# Nanobody substitutions against an Azospirillum ribbon-helix-helix protein

The target is a ribbon-helix-helix domain-containing protein from an unclassified Azospirillum, and the sequence used may be just one domain of it.

Target sequence: MQLERKSYAGASRLADLFSLVSGPILLERTLALTDGQARLSLETSVWEGLDEAARREGRPVAELCGELDASKPSEVDLSTAIRTFVLGYYRKAGSL

Starting nanobody (VHH): QVQLVESGGRLVQTGGSLRLSCAASGDVFSTFNFGWFRQAPGKEREFVAAILGRFDAVYYADSVAGRFTISRDNAKNTVALQMNSLKPEDTAIYYCAAWKVTGRRKKEYYWGQGTQVTVSS

Backbone model:
């Protein structure tokens, strides 16, 4: 087992729970947004949730993320915005 | 265009709770993103919380996460900020804001006049 949980800095409390216990679970994708490309590193579960949300909306992931990027407060980075969106999307869907 | 009117600001003790409300009138409420910003004396206005209209996603500044909750009521055209565990550092004028992205991805912001929150020691 690697000791990566003690060697990284700046991880959020949620990222601490997921990253330190499970090992490497991040996947990098490059998305073609309206204003250029964004290279994003997110948990595989977040990518899976985002892909499914895009499928249910009938829109490409890049288009959905581009709209989110344009709508979010400037103080919030896109990765955080996507994680929060995915969590909220399934919390609402799950609370039928 | 949209008009915003804040209410609920007052003096409260450290550790107390307070609920701010923002009434919106004008254009279609559901197309706007809403947020709360605050400005303490001698400081720049800072972001507090946002709720995005289309996405219904919520965001918080690190300094208030876990203590403040933003919500919206589409039937009443209101946005609320529930503030718990208040600290003297939360003392500020709180502004409700609304924005939407137009066809050229330009944000257009609308601001209320602000409501004073004072947290005493």
């Amino acid at each position: 087992m690697q000791l990566e949980r003690k060697s990284y800095a700046g991880a959020s409390r949620l990222a601490d729970l997921f990253s330190l216990v499970s090992g490497p679970i991040l996947l990098e994708r490059t998305l073609a947004l309206t204003d250029g490309q964004a290279r994003l590193s997110l948990e595989t579960s977040v990518w899976e949730g985002l892909d499914e949300a895009a499928r249910r909306e009938g829109r490409p992931v890049a288009e959905l993320c581009g709209e989110l990027d344009a709508s979010k407060p400037s103080e919030v980075d896109l990765s955080t915005a996507i994680r929060t969106f995915v969590l909220g999307y399934y919390r609402k869907a799950g609370s039928l | 265009q949209v008009q915003l009117v804040e209410s609920g600001g007052r003096l409260v003790q450290t550790g107390g709770s307070l609920r701010l409300s923002c009434a919106a009138s004008g254009d279609v409420f559901s197309t706007f993103n809403f947020g709360w910003f605050r400005q303490a004396p001698g400081k720049e206005r800072e972001f507090v919380a946002a709720i995005l209209g289309r996405f219904d996603a919520v965001y918080y500044a690190d300094s208030v996460a876990g203590r403040f909750t933003i919500s919206r009521d589409n039937a009443k055209n209101t946005v609320a900020l529930q503030m718990n565990s208040l600290k003297p550092e939360d003392t500020a004028i709180y502004y409700c804001a609304a924005w939407k992205v137009t066809g050229r991805r330009k944000k257009e912001y609308y601001w209320g006049q602000g409501t004073q929150v004072t947290v005493s020691s």

The site combined two helical stretches, L64 to S71 and T80 to K92, with the loop between them, notably K72 to V76. Residues are numbered sequentially along each chain, not by an antibody scheme. All structures and binding effects described here were predicted by computer, and none was measured.

In the starting nanobody, framework F47 and CDR2 residues A50, L52 and Y59 covered the target's loop. The binder's F55 lay against helical residues, while its R54 and D56 formed salt bridges and CDR3 made hydrogen bonds to target backbone. Each mutant was built on, and compared with, the best design up to that point, called the working design.

## Mutant 1: F55L/K107R

F55L/K107R was predicted to boost binding. In CDR2, leucine gave up the phenylalanine's contact with target L64 but still touched E67, L68 and F85. In CDR3, K107 had hydrogen-bonded to the backbone of target K72, and arginine extended this to D69 and A70, plausibly because its guanidinium can serve several carbonyls at once. Binder Y59 also gained contact with target P73. Either substitution could have helped, and both entered the working design.

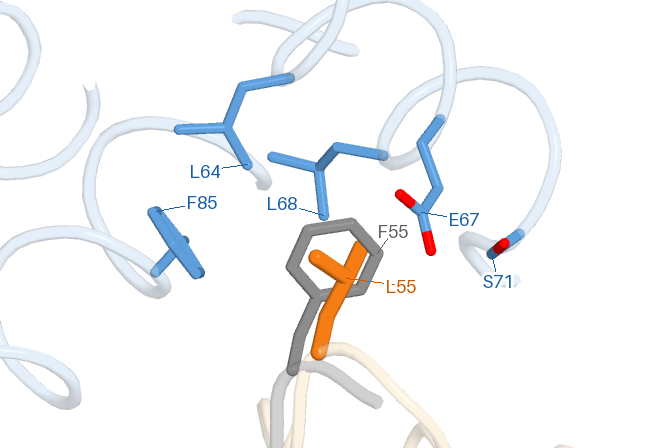
F55L beside target L64, E67, L68 and F85, with the old side chain gray, the new one orange and target residues blue. Dashes in these pictures mark polar contacts in a single prediction; a bond that most other predictions lack is treated as absent in the text.

## Mutant 2: L52K/R54K

L52K/R54K was expected to reduce affinity sharply. The model could not place this mutant reliably, so its contacts were unknown. In CDR2, L52 had rested against target S71 and K72, and R54 had formed a salt bridge with target E67. Putting a charge in a packed position beside a target lysine may have been costly, though the substitutions were not separated. Neither was kept.

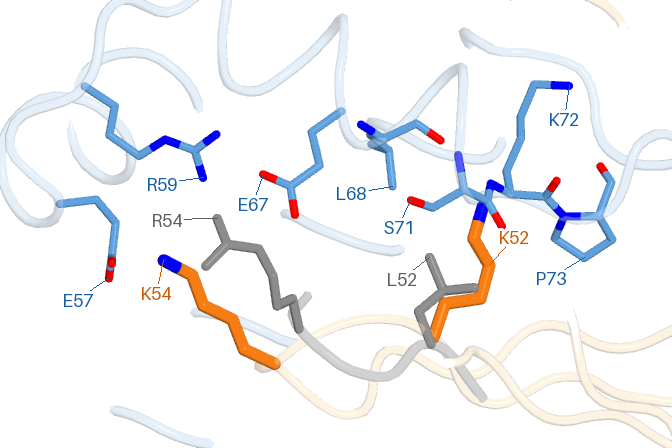
L52K/R54K laid onto the earlier design's pose, near target E67, S71 and K72.

## Mutant 3: A57V/R104P

A57V/R104P was a better predicted binder. A57 in CDR2 had only grazed target F85, whereas valine packed against both T84 and F85, apparently filling spare room. In CDR3, R104 had brushed target T34 and D35, and proline made no consistent contact, though it may have stiffened the loop. The gain came despite binder R105 losing its salt bridge to target D69. Both substitutions joined the working design.

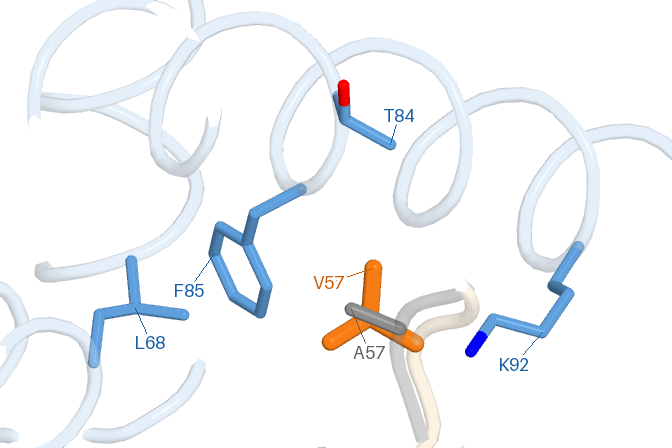
A57V next to target L68, T84 and F85.

## Mutant 4: R54K/L55F

R54K/L55F was predicted to be severely damaging. K54 lost the arginine's packing and salt bridge with target E67 while staying near the like charge of target R59. The restored F55 left target E67 and L68 for E57, L64, F85 and Y89, and binder D56 lost its backbone hydrogen bond to target K92. This suggested that the CDR2 tip had shifted, and the mutant was dropped.

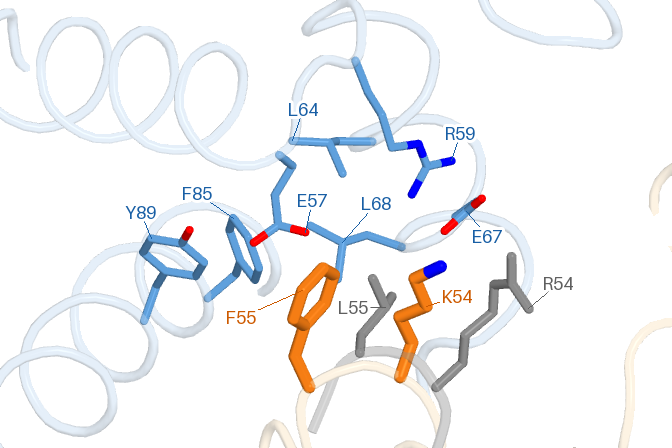
R54K/L55F among target E57, R59, L64, E67, F85 and Y89.

## Mutant 5: F32S/E108Y

F32S/E108Y was predicted to be tolerated, with no clear change in binding. Neither position 32 in CDR1 nor 108 in CDR3 held a lasting contact with the target before or after, which probably explained why such different side chains mattered so little. The working design stayed as it was.

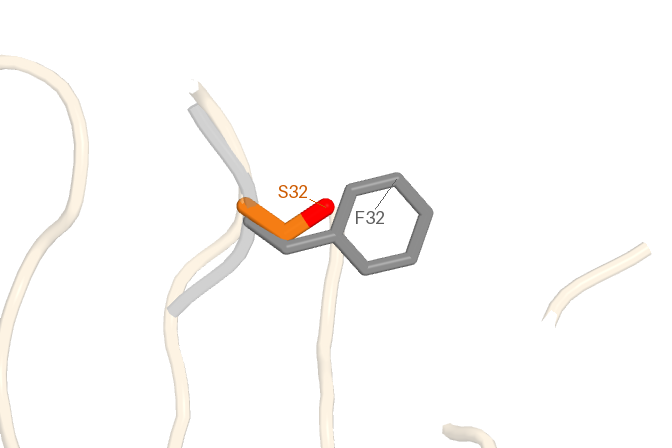
F32S, with no target residue close enough to draw.

## Mutant 6: F32S/L55F

F32S/L55F was predicted to diminish binding greatly. S32 remained clear of the target. F55 again traded target E67 and L68 for E57, L64, F85 and Y89, this time with a backbone hydrogen bond to K92, and binder R54 stopped packing against target E67. Since F32S had been harmless in mutant 5, the phenylalanine at 55 was the likely cause, even though it touched more of the target. The mutant was discarded.

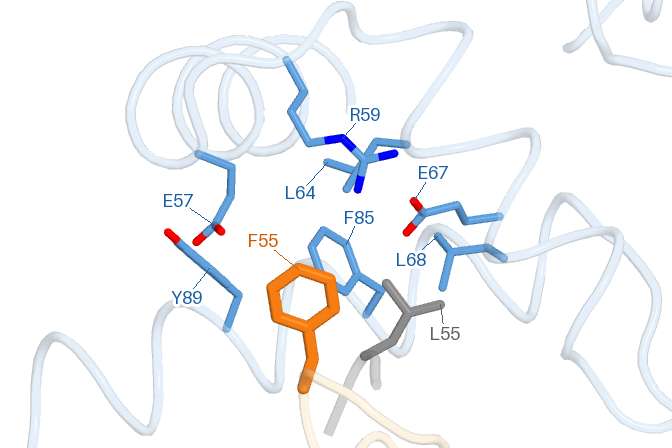
L55F with target E57, L64, E67, L68, F85 and Y89.

## Mutant 7: D56S/V101L

D56S/V101L was a poorer predicted binder. D56 in CDR2 had held target K92 through a salt bridge and a backbone hydrogen bond, and the uncharged serine kept neither. In CDR3, L101 touched target A70 just as valine had, while binder R54 lost its packing against target E67. The missing charge pair was the simplest explanation, although the larger leucine could have contributed. Neither substitution was retained.

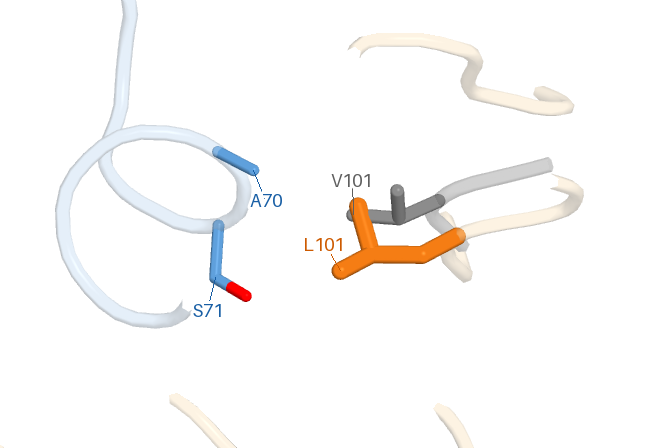
V101L beside target A70 and S71.

## Mutant 8: L55F/R107K

L55F/R107K, which undid the first pair of substitutions, was expected to reduce affinity steeply. F55 moved from target E67 and L68 to E57, F85 and Y89. K107 kept its contacts with target A70 and S71 but lost the backbone hydrogen bond to K72. Binder R54 exchanged packing against target E67 for a salt bridge to E57, and binder D56 lost its backbone bond to target K92. The ring had served in the starting design, so perhaps it fitted less well with valine nearby at 57. L55 and R107 stayed.

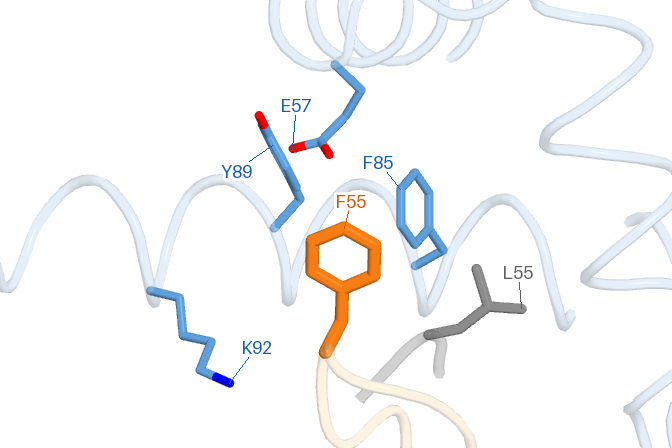
L55F near target E57, F85, Y89 and K92, with the old binder laid onto the new pose.

## Mutant 9: G53L/R54K

G53L/R54K was predicted to be advantageous. K54 kept the salt bridge to target E67 and, although it no longer packed there, avoided the arginine's close approach to target R59. Position 53 had no persistent target contact as glycine or leucine, so any effect was probably on the shape of CDR2. R54K had also appeared in two much poorer predicted binders, so its value seemed to depend on its neighbours. Both substitutions passed into the working design.

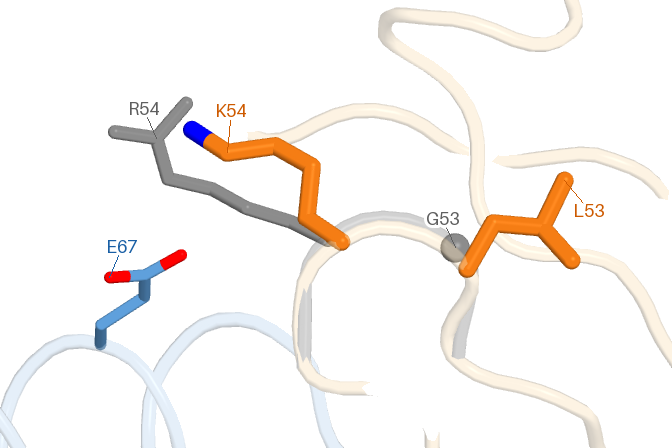
G53L/R54K with target E67.

## Mutant 10: F32S/E108Y

On the updated working design, F32S/E108Y was expected to leave affinity about the same. Both positions again made no lasting contact with the target, whichever side chain they carried. The pair was not adopted.

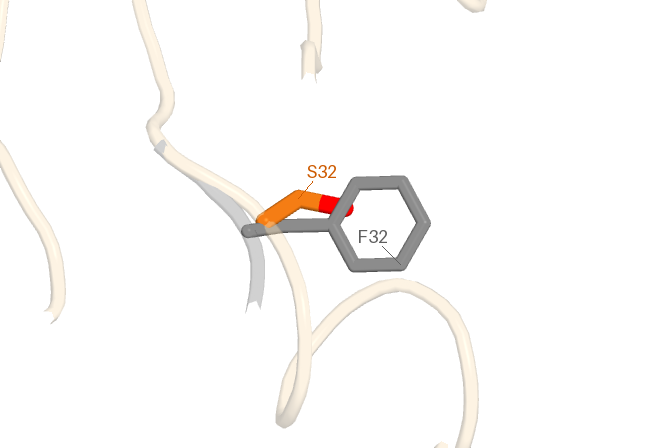
F32S, shown without target residues because none lies near enough.

## Mutant 11: L55I/V101I

L55I/V101I was predicted to diminish binding drastically, and no dependable complex emerged. L55 had fitted against target E67 and L68, and V101 against target A70. Both substitutions preserved hydrophobicity, so shape was the likelier problem: isoleucine branches closer to the backbone than leucine and is larger than valine. It was unclear which position mattered, and both were left unchanged.

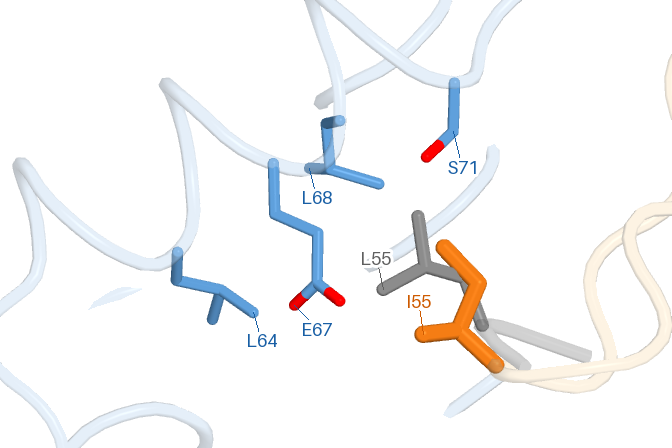
L55I near target L64, E67, L68 and S71.

## Mutant 12: P104R/R107W

P104R/R107W was a far poorer predicted binder. P104, which by now lay against target D35, gave way to an arginine touching T34. W107 hydrogen-bonded to the backbone of target A70 but not K72, consistent with an indole having a single donor where a guanidinium has several. Losing the proline may also have loosened CDR3. The mutant was set aside.

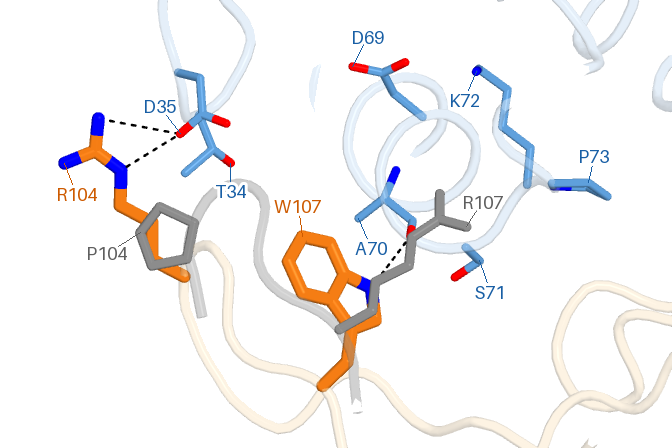
P104R/R107W with target T34, D35, A70 and K72.

## Mutant 13: V58I/Y59R

V58I/Y59R was predicted to be highly damaging, leaving the binding mode uncertain. In CDR2, V58 had only skimmed target T84, but Y59 had packed against P73, V76, A81 and T84 and hydrogen-bonded to the A81 backbone. A flexible, charged arginine seemed a poor match for that largely nonpolar surface, making it the likelier cause. Neither substitution was carried forward.

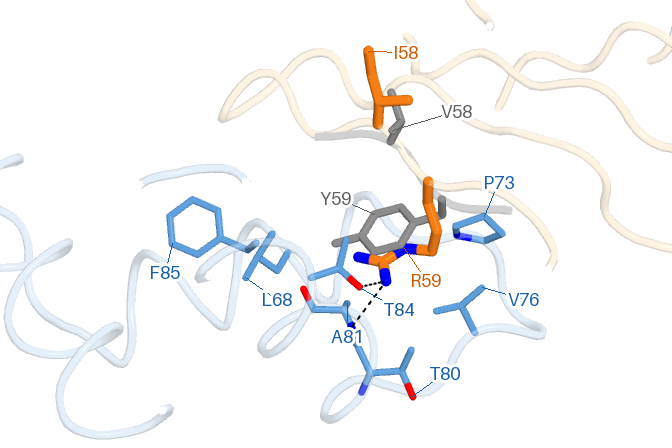
V58I/Y59R beside target P73, V76, A81 and T84.

## Mutant 14: N33W/K54Y

N33W/K54Y was expected to reduce affinity substantially, and the model settled on no trustworthy arrangement. N33 in CDR1 had lain at the fringe of target S71, where tryptophan may have been too bulky. Tyrosine at 54 could not replace the lysine's salt bridge with target E67. Either might have accounted for the loss, and the working design stood.

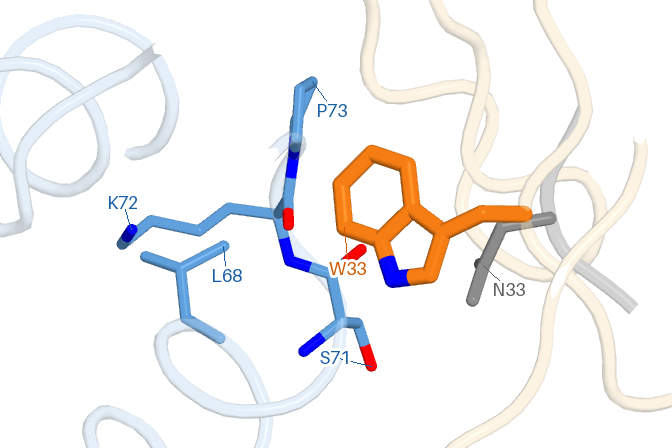
N33W laid onto the earlier design's pose, near target L68, S71, K72 and P73.

## Mutant 15: L55N/D56Q

L55N/D56Q was predicted to diminish binding markedly, with no credible docked structure. Asparagine put a polar amide where leucine had met target E67 and L68, while glutamine removed the charge that paired with target K92. Neighbouring CDR2 anchors were thus probably weakened together, and the mutant was rejected.

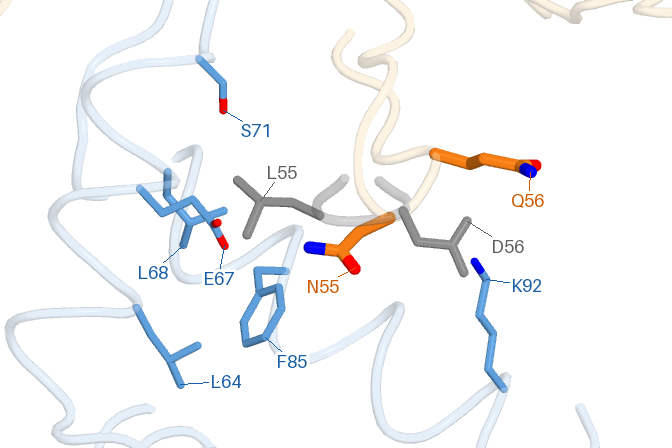
L55N/D56Q near target E67, L68 and K92.

## Mutant 16: Y59H/P104L

Y59H/P104L was a much poorer predicted binder that could not be positioned with confidence. Histidine kept a ring at 59, but a smaller, more polar one that might not both cover target P73 and V76 and reach the A81 backbone. Leucine removed the proline's constraint beside target D35. Their separate effects were unknown, and neither was kept.

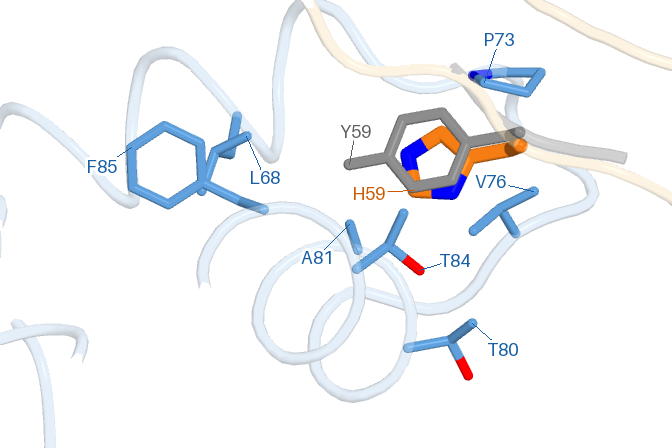
Y59H beside target P73, V76, A81 and T84.

## Mutant 17: L55K/V57L

L55K/V57L was predicted to be very damaging despite new contacts. K55 left target E67 and L68, forming a salt bridge with E57, touching F85 and making a backbone hydrogen bond to K92. L57 kept target F85 but lost T84. Elsewhere, binder F37, W99 and R105 gained contacts with target E75, P73 and D69, respectively. However, binder D56 and Y59 lost their hydrogen bonds to target K92 and A81, suggesting that CDR2 had slipped from its seat. The mutant was dropped.

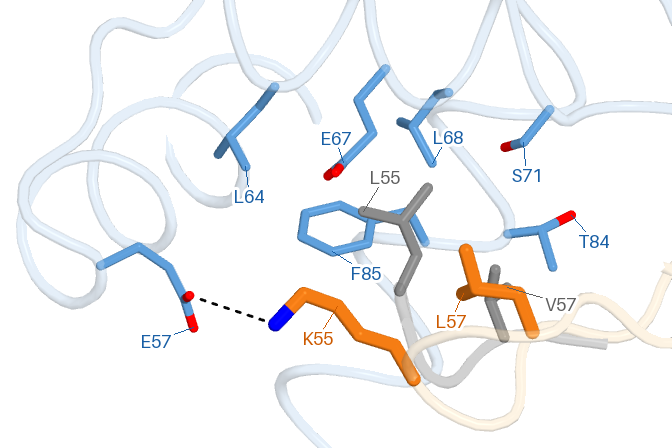
L55K/V57L among target E57, E67, L68, T84 and F85.

## Mutant 18: V57M/V58G

V57M/V58G was expected to reduce affinity heavily. M57 kept target T84 and F85 and also reached G88, while G58, like valine, only grazed T84. Binder W99 gained target P73, but binder L55 lost target E67, Y59 lost P73, and D56 lost its backbone hydrogen bond to K92. The longer methionine may have pushed CDR2 aside, or the glycine may have made it too flexible. Neither was adopted.

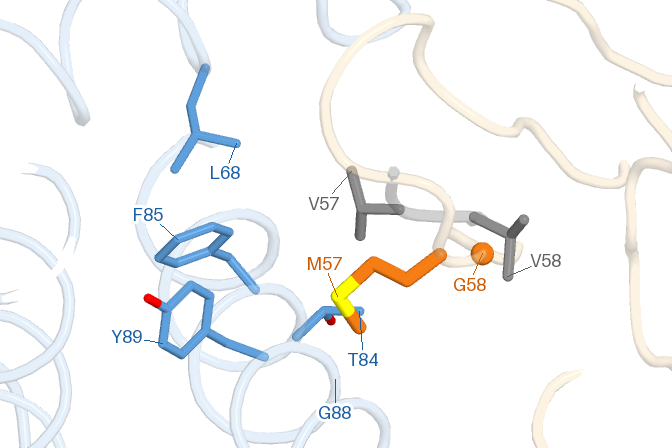
V57M/V58G next to target T84, F85 and G88.

## The final design and what the predictions favor

The best design overall was mutant 9, carrying G53L/R54K/F55L/A57V/R104P/K107R. It was a far better predicted binder than the starting nanobody, with a confidently modelled interface.

Final sequence: QVQLVESGGRLVQTGGSLRLSCAASGDVFSTFNFGWFRQAPGKEREFVAAILLKLDVVYYADSVAGRFTISRDNAKNTVALQMNSLKPEDTAIYYCAAWKVTGPRKREYYWGQGTQVTVSS

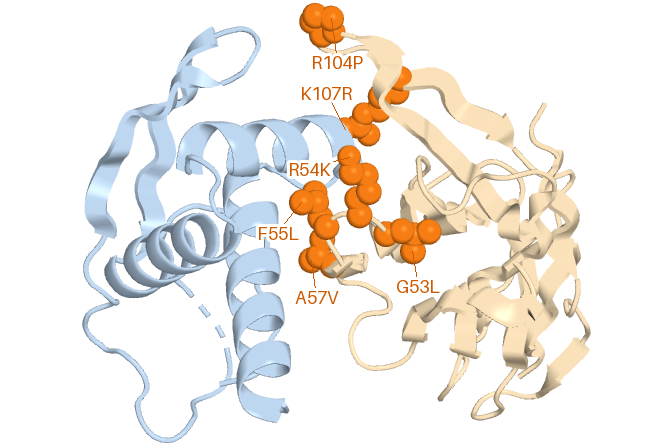
The whole final complex, with the target pale blue, the binder pale orange and side chains that differ from the start as orange spheres.

The predictions favored a closely fitted CDR2: leucine at 55 against target E67 and L68, a compact valine at 57 against T84 and F85, and tyrosine at 59 spanning P73, V76, A81 and T84. Complementary charges accompanied this packing, with a positive side chain at 54 for target E67 and aspartate at 56 for K92. Binder F47, A50 and L52 covered the target's S71 to V76 stretch. In CDR3, W99 and R107 hydrogen-bonded to the target's A70 to K72 backbone, V101 touched A70, and P104 and R105 met D35.

Because substitutions came in pairs, these individual preferences remained inferences. The predictions argued against replacing L55 with aromatic, β-branched or polar residues, lengthening V57, charging position 52, neutralizing 54 or 56, and giving up Y59, P104 or R107. Positions 32 and 108 appeared free to vary. Above all, the predictions favored keeping CDR2 seated over gaining new contacts that displaced it.